# Reading a nanobody interface on the leucine-responsive regulatory protein

The surface in question lies toward the C-terminal end of the bacterial leucine-responsive regulatory protein, where a helix runs through a short loop into a strand. The binder is a nanobody. All structures and binding effects here come from computational modelling, and none is measured.

Target: MDSVDWQLLDALQQDSSQSNQSLAERFGLSPATCLRRVRRLREAGWIVREAAILDPERVGALLTAVIEVSLDRQDAGALDAFETRVVAEQAVQQCYRVSPGPDFVLIATVRDMPGYQALAQRLFTTDANVRNVKAFFSVKRAKFDPRVPLPSPSEPSAAASSSRS

Starting nanobody: QVQLVESGGGLVQAEGSLRLSCLVSGDTSDANFMGWYRQAPGKQREFVARIDDFGNTGYADSVRGRFTISKDNSKKTLYLQMGSLQPEDTAVYYCRLMSESNYWGQGTQVTVSS

In silico complex, binder last:
Amino acid sequence: MDSVDWQLLDALQQDSSQSNQSLAERFGLSPATCLRRVRRLREAGWIVREAAILDPERVGALLTAVIEVSLDRQDAGALDAFETRVVAEQAVQQCYRVSPGPDFVLIATVRDMPGYQALAQRLFTTDANVRNVKAFFSVKRAKFDPRVPLPSPSEPSAAASSSRS
Amino acid sequence: QVQLVESGGGLVQAEGSLRLSCLVSGDTSDANFMGWYRQAPGKQREFVARIDDFGNTGYADSVRGRFTISKDNSKKTLYLQMGSLQPEDTAVYYCRLMSESNYWGQGTQVTVSS
């Protein structure tokens, strides 16, 4: 990983539909060098997958819930069992194991309140280990941005340092 | 600040029915589930049934089809309708409000004679 690789990752997480020639021109690379670097980054697993970001309003999926879940039993096996069920649900977009406070925070998108009720039945109400659920319903998605902060071009990252061992 | 008071327990013959009630007082705004648990002599307390704010219900396998949980928000009362009772259902039944602070009632005895 060098500063050019970080710049390529940053450009790709902003918009991965750019042509290889456009990327090469932006960063002063030959097209062949740019293609080789980007392929290496994908093959090394720096880019997990590439997907379009849709407008939920146009699709009709309008109800987003932020859900805090607390379990009665909190041992590793109990946490793993609940997590496995949650990540299998298509409506659940994000699942975070958290501390302190609840055991999980979920982000889910459903069509409407009956859709949420069905999800709650499947994930929470039928699971005897679920102690408490607090759902907060989004009234406006002010920001949604999957980009992660990257090291500046002049700073080596802790992740790049650990990859050398 | 939350109090739960169970009633409706007693002695009943096998195949009989009972309806338990749980009167809830205090601030319940932090709770999403209400439920019933039971403890037979010498056994651990076990889950029986729960209901959420949407009316979704969940039941233990041992009671599914025989017991019905419901609530009346205007009366602040949780119910457990128990049908087809068997001696194995003999236990102290506890109402539970499931929130950050976990609230339990004092329990009501149900005894099913053969």

Numbering is sequential along each chain, not by an antibody scheme. Every swap is in the nanobody, and each mutant is built from and compared with the baseline, meaning the best design so far.

## 1. N56G and N102S

Asn56 is in CDR2 and Asn102 in CDR3. The starting design has no reliable placement on the target, so neither has known partners. The mutant's predicted hold is looser than the baseline's. It has no reliable placement either, so contacts cannot explain the drop, and both swaps are discarded.

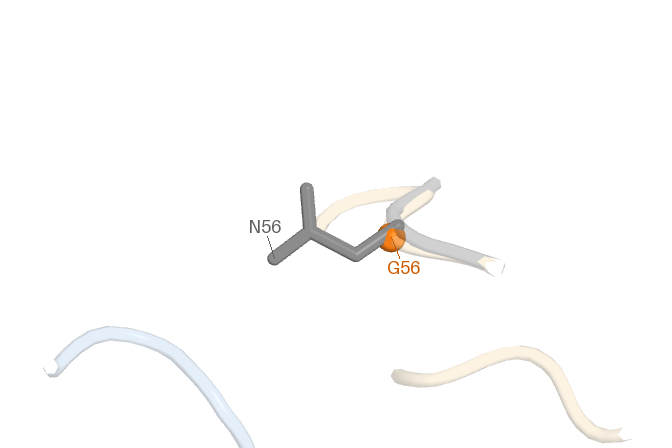
N56G with the old binder laid onto the new pose and no target residue close enough to draw; close-ups show old side chains gray, new ones orange and target residues blue. In every panel, a dashed line is a polar contact in that particular model; some don't hold up in repeat predictions, and the text doesn't count them.

## 2. F54E and N56I

These CDR2 swaps replace an aromatic ring with an acid and an amide with a hydrocarbon, again with no known contacts to start from. The computed call on binding is unfavorable. The pose remains uncertain, leaving no structural explanation, and the starting design stays.

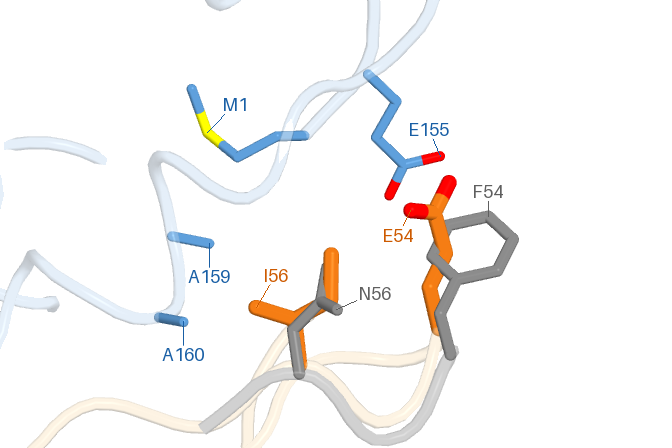
F54E and N56I with the old binder laid onto the new pose, shown with target Met1, Glu155, Ala159 and Ala160.

## 3. N32S and M34I

Asn32 and Met34 are in CDR1, with no partners yet assigned. Predicted binding improves, and a credible pose appears. Ser32 rests against target Asn132 and hydrogen-bonds to it and to the Val133 backbone, while Ile34 makes no consistent target contact. A small hydroxyl may suit this strand, though Ile34 could help by shaping the loop. Both swaps enter the baseline.

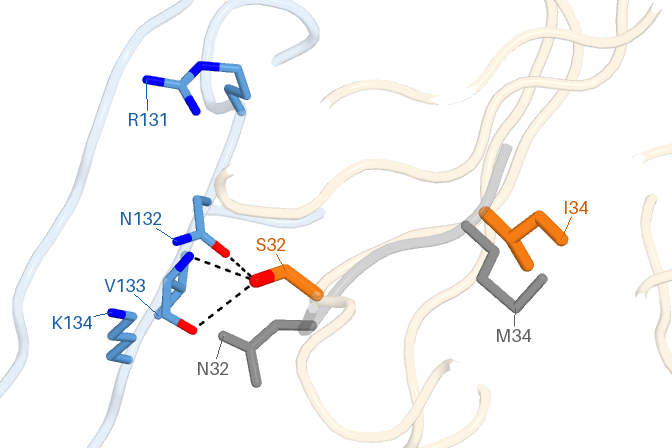
N32S and M34I beside target Arg131, Asn132, Val133 and Lys134.

## 4. T57Y and S99F

Both old residues hydrogen-bond through their backbones, Thr57 in CDR2 to target Gln121 and Ser99 in CDR3 to target Arg131. The mutant is expected to bind much less strongly and is discarded. It loses its defined pose. Backbone bonds need a close approach, which either large ring might obstruct.

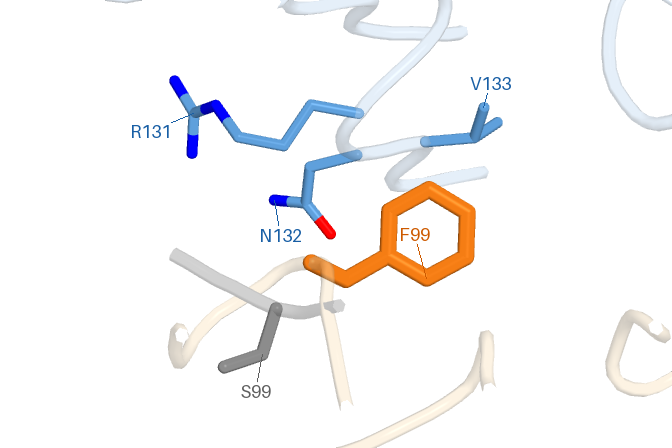
S99F with the mutant laid onto the earlier pose, near target Arg131, Asn132 and Val133.

## 5. D52V and T57Y

In CDR2, Asp52 hydrogen-bonds to target Thr125, and the Thr57 backbone to target Gln121. The modelled hold is far looser, with no dependable pose, so the baseline stands. Valine cannot replace the carboxylate's hydrogen bond, but Tyr57 also appears in the previous mutant and could be responsible.

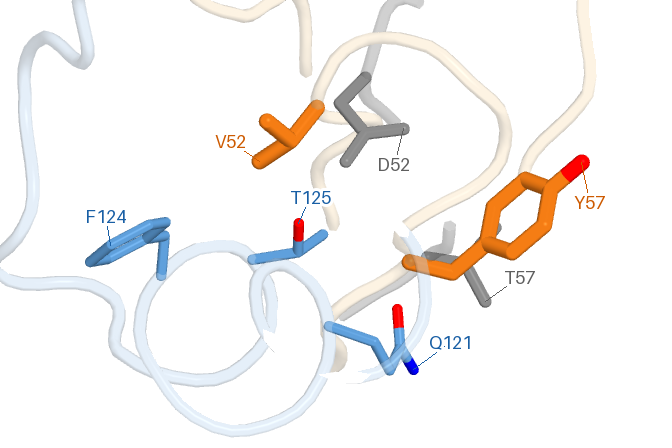
D52V and T57Y with the mutant laid onto the earlier pose, near target Gln121, Phe124 and Thr125.

## 6. G58P and S99L

Gly58 in CDR2 only grazes target Thr125 and Thr126, while Ser99 has its backbone bond to target Arg131. The prediction is strongly unfavorable, and neither swap is kept. The nanobody no longer settles into a clear position. Proline may distort CDR2, or leucine may be too bulky at 99, as phenylalanine may be.

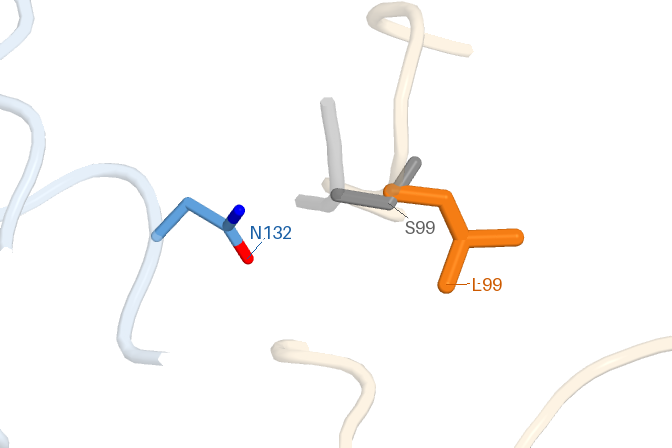
S99L with the mutant laid onto the earlier pose, near target Asn132.

## 7. T57V and S99G

Thr57 and Ser99, with their backbone bonds to target Gln121 and Arg131, now become valine and glycine. Predicted binding improves greatly, and this mutant becomes the baseline. Both bonds survive, and the nanobody's Asn56 gains a hydrogen bond to target Gln117. Valine preserves threonine's shape, and glycine may let CDR3 settle more comfortably against the strand, but their contributions are not separated.

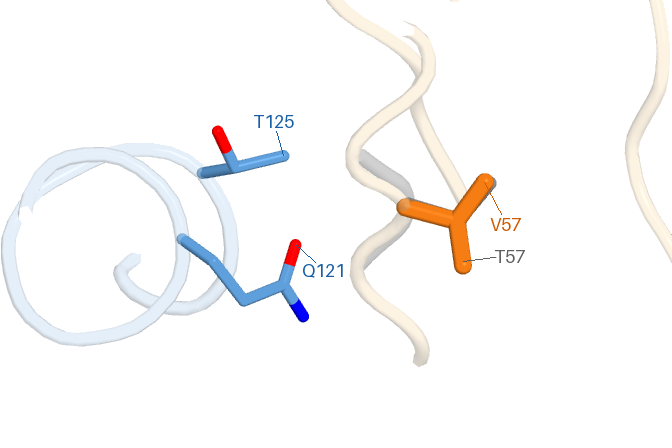
T57V beside target Gln121 and Thr125.

## 8. S32N and F33D

In CDR1, Ser32 bonds to target Asn132 and the Val133 backbone. Phe33 lies against target Phe124, Thr125, Val130, Arg131 and Val133. The mutant is predicted to bind far less strongly and is set aside. No trustworthy pose remains. Putting a charge into this largely hydrophobic patch is plausibly costly, although restoring Asn32 may hurt too.

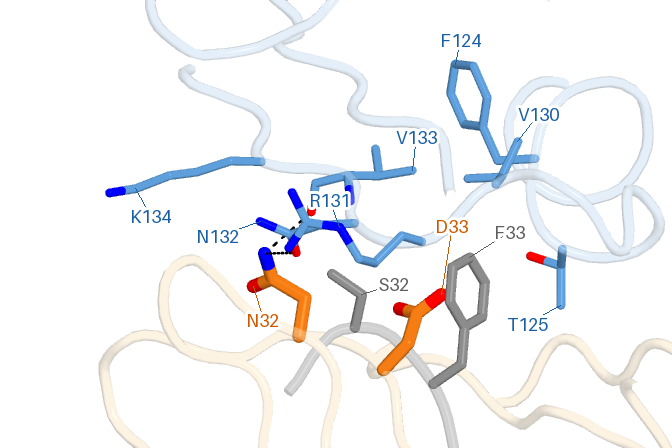
S32N and F33D with target Phe124, Thr125 and Val130 through Lys134.

## 9. S32T and N102I

Ser32 bonds to target Asn132 and Val133, and Asn102 just brushes target Arg131. The mutant's computed hold is much looser, so the baseline stays. Yet Thr32 keeps the hydrogen bonds and adds packing against Val133, and Ile102 leans on Arg131. The contacts do not explain this drop, a reminder that more contact need not mean a better design.

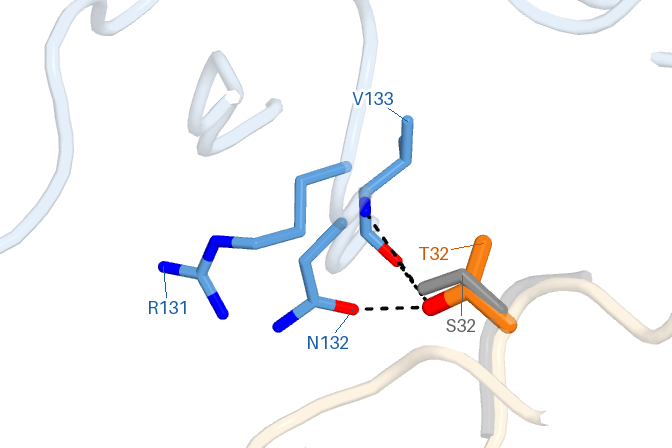
S32T beside target Arg131, Asn132 and Val133.

## 10. F33Y and F54Y

Phe33 covers the patch around target Phe124 and Val130. Phe54 touches Met113, Tyr116 and Gln117 on the target helix, and its backbone bonds to Gln117. The predicted effect is unfavorable, and both phenylalanines stay. Tyr33 keeps the same partners, but Tyr54 loses the Met113 contact and the backbone bond, and the nanobody's Asn56 loses a bond to Gln117. That suggests a shifted CDR2, though either hydroxyl could contribute.

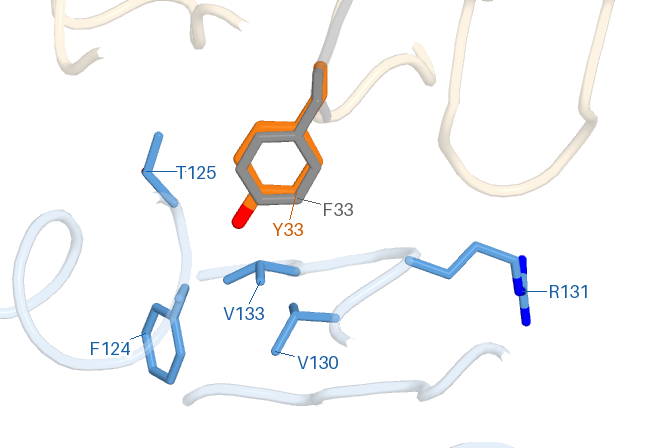
F33Y against target Phe124, Thr125, Val130, Arg131 and Val133.

## 11. S32L and F33Y

Ser32 supplies hydrogen bonds to the target strand, next to Phe33 on its hydrophobic patch. Modelled binding deteriorates sharply, the pose becomes uncertain, and the swaps are dropped. Since Tyr33 is compatible with a pose in the previous mutant, suspicion leans toward Leu32, which is larger than serine and has no hydroxyl.

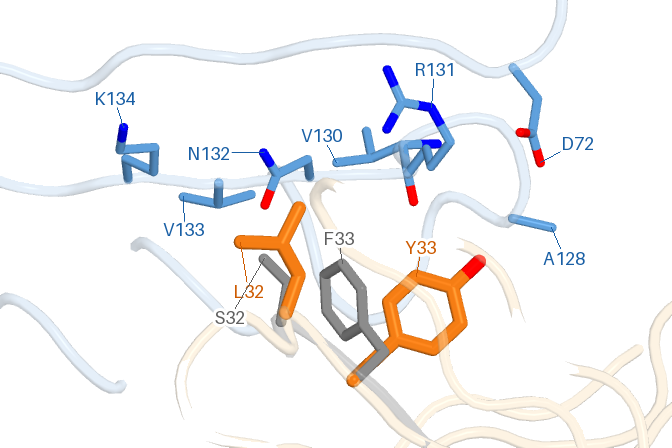
S32L and F33Y with the mutant laid onto the earlier pose, near target Asp72, Ala128 and Val130 through Lys134.

## 12. G58A and M98S

Gly58 makes only glancing contact with target Thr125 and Thr126, as does Met98 in CDR3 with target Arg131. The mutant is expected to bind more strongly and becomes the baseline. Ala58 sits against both threonines, Ser98 hydrogen-bonds to the Arg131 backbone, and the nanobody's Asn102 now rests against Arg131. Trading a long side chain for a short polar one may let CDR3 sit closer, and the new methyl at 58 may also help.

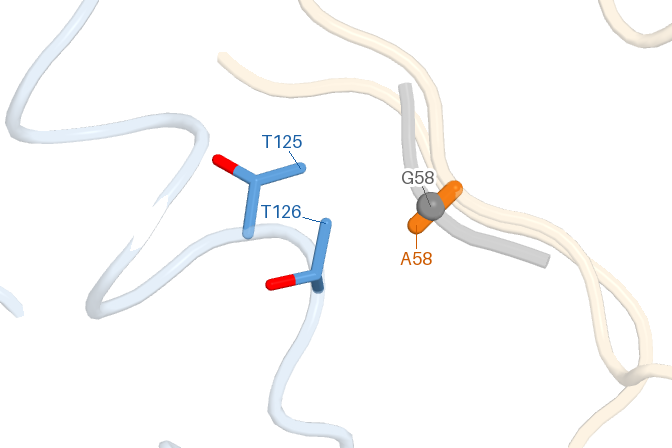
G58A beside target Thr125 and Thr126.

## 13. S98T and E100L

In CDR3, Ser98 bonds to the backbone of target Arg131, and Glu100 forms a salt bridge with target Lys134. The predicted hold is looser, so neither swap is kept. Thr98 retains the bond and adds packing, but Leu100 only skims Arg131 and Asn132. The nanobody's Phe54 and Asn102 also lose their packing against Met113 and Arg131, respectively. The missing charge pair is a likely cost, though not an isolated one.

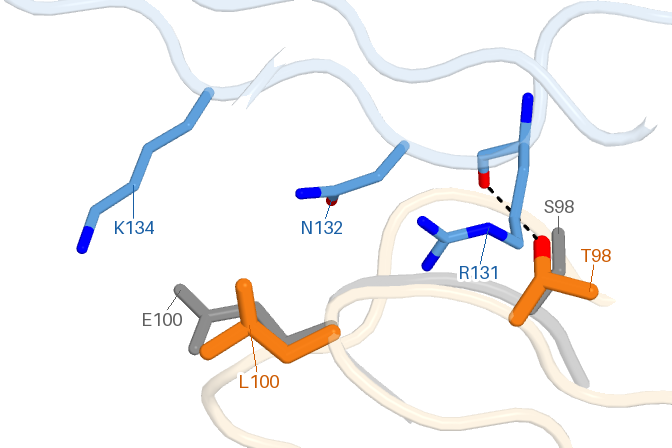
S98T and E100L near target Arg131, Asn132 and Lys134.

## 14. R50Q and N56H

Arg50 in CDR2 bonds to the backbones of target Phe124, Thr125, Asp127 and Val130 and touches Ala128. Asn56 bonds to target Gln117 and contacts Gln121 and Thr125. The computed verdict is strongly unfavorable, and the baseline stands. The mutant has no settled pose. Arginine is well suited to the carbonyls exposed where a helix ends, and the shorter, neutral glutamine probably cannot reproduce that network. His56 may add to the loss.

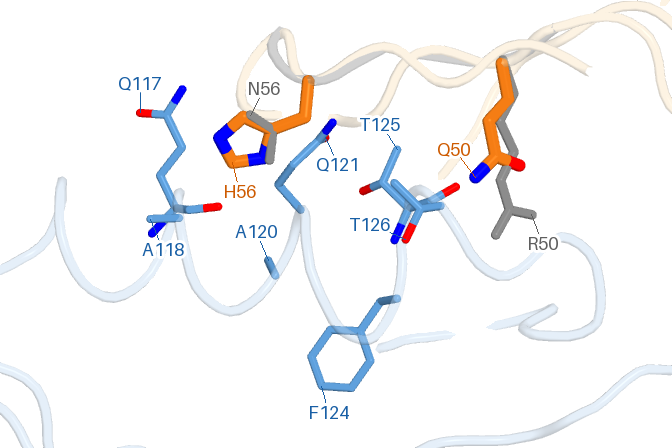
R50Q and N56H with the mutant laid onto the earlier pose, near target Gln117, Gln121, Phe124 and Thr125, among others.

## 15. N56G and V57T

Asn56 reaches target Gln117, Gln121 and Thr125, and the Val57 backbone bonds to Gln121. Predicted binding holds about steady, so the baseline is unchanged. Thr57 keeps the backbone bond, but Gly56 scarcely meets the helix, and the nanobody's Phe54 loses its Met113 contact and its bond to Gln117. These contacts seem dispensable here, which makes Arg50 the stronger suspect in mutant 14 and weakens the CDR2 explanation for mutant 10.

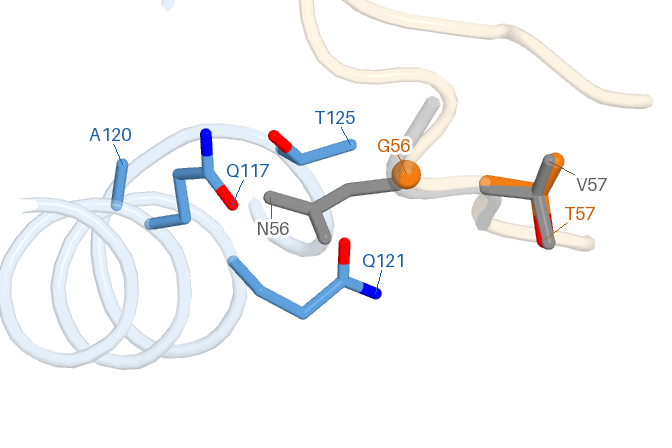
N56G and V57T beside target Gln117, Ala120, Gln121 and Thr125.

## 16. V57T and A58G

These swaps restore starting residues where Val57 bonds to target Gln121 and Ala58 touches target Thr125 and Thr126. The mutant is predicted to bind about as strongly, and the baseline stays. Thr57 keeps the backbone bond, while Gly58 returns to a light touch. This hints that Gly99 and Ser98 matter more than their partners in mutants 7 and 12, though neither is tested alone.

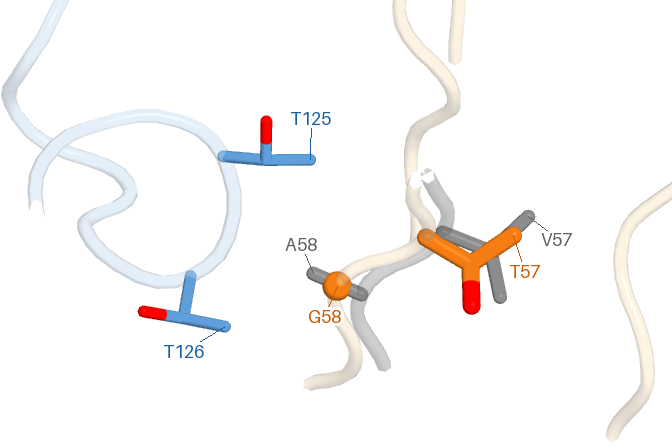
V57T and A58G beside target Thr125 and Thr126.

## 17. F33T and N56K

Phe33 spans the patch between target Phe124 and Val133, and Asn56 bonds to target Gln117. The modelled hold is far looser, no reliable pose emerges, and the swaps are dropped. Threonine probably covers too little of the patch. Position 56 tolerates glycine in this baseline, but a long, charged lysine could still interfere.

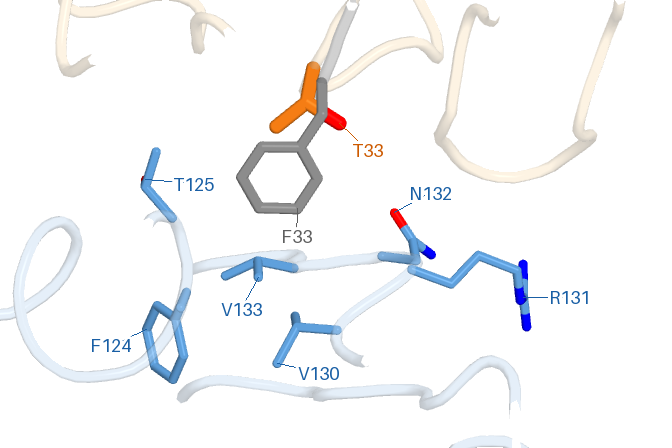
F33T with the mutant laid onto the earlier pose, near target Phe124, Thr125 and Val130 through Val133.

## What this target wants from a binder

The best design is mutant 12, carrying N32S, M34I, T57V, G58A, M98S and S99G. It has a confidently modelled interface and is predicted to bind far better than the start.

Final nanobody: QVQLVESGGGLVQAEGSLRLSCLVSGDTSDASFIGWYRQAPGKQREFVARIDDFGNVAYADSVRGRFTISKDNSKKTLYLQMGSLQPEDTAVYYCRLSGESNYWGQGTQVTVSS

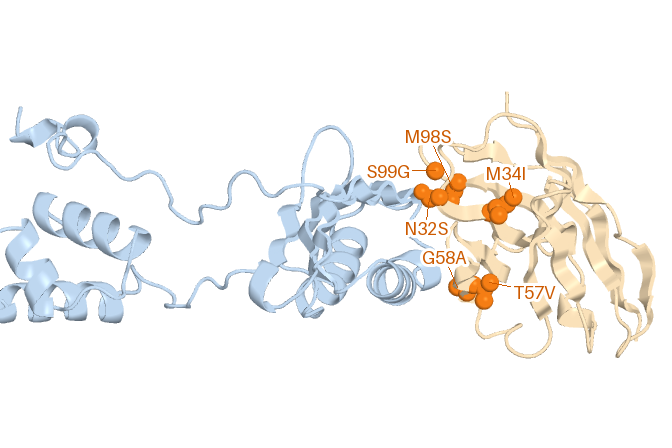
The final complex, with the target pale blue, the nanobody pale orange and side chains that differ from the start as orange spheres.

The predictions favor phenylalanine at nanobody position 33, over target Phe124, Val130 and Val133, and arginine at 50, bonding to the backbone where the target helix ends. Along the target strand they favor small residues, namely Ser32, Ser98 and Gly99, with Glu100 facing target Lys134. On the helix, the nanobody's Asp52 bonds to Thr125 and its Phe54 covers Met113, Tyr116 and Gln117. The nanobody's Arg96 also pairs with target Asp72, and its framework Phe47 touches target Ala128, but neither is varied.

There appears to be latitude in CDR2, with asparagine or glycine at 56, valine or threonine at 57, and alanine or glycine at 58. The predictions disfavor mutants that enlarge 32 or 99, put tyrosine at 57 or proline at 58, remove the ring at 33, or give up the charges at 50, 52 or 100. Because every swap comes paired with another, each of these preferences remains an inference.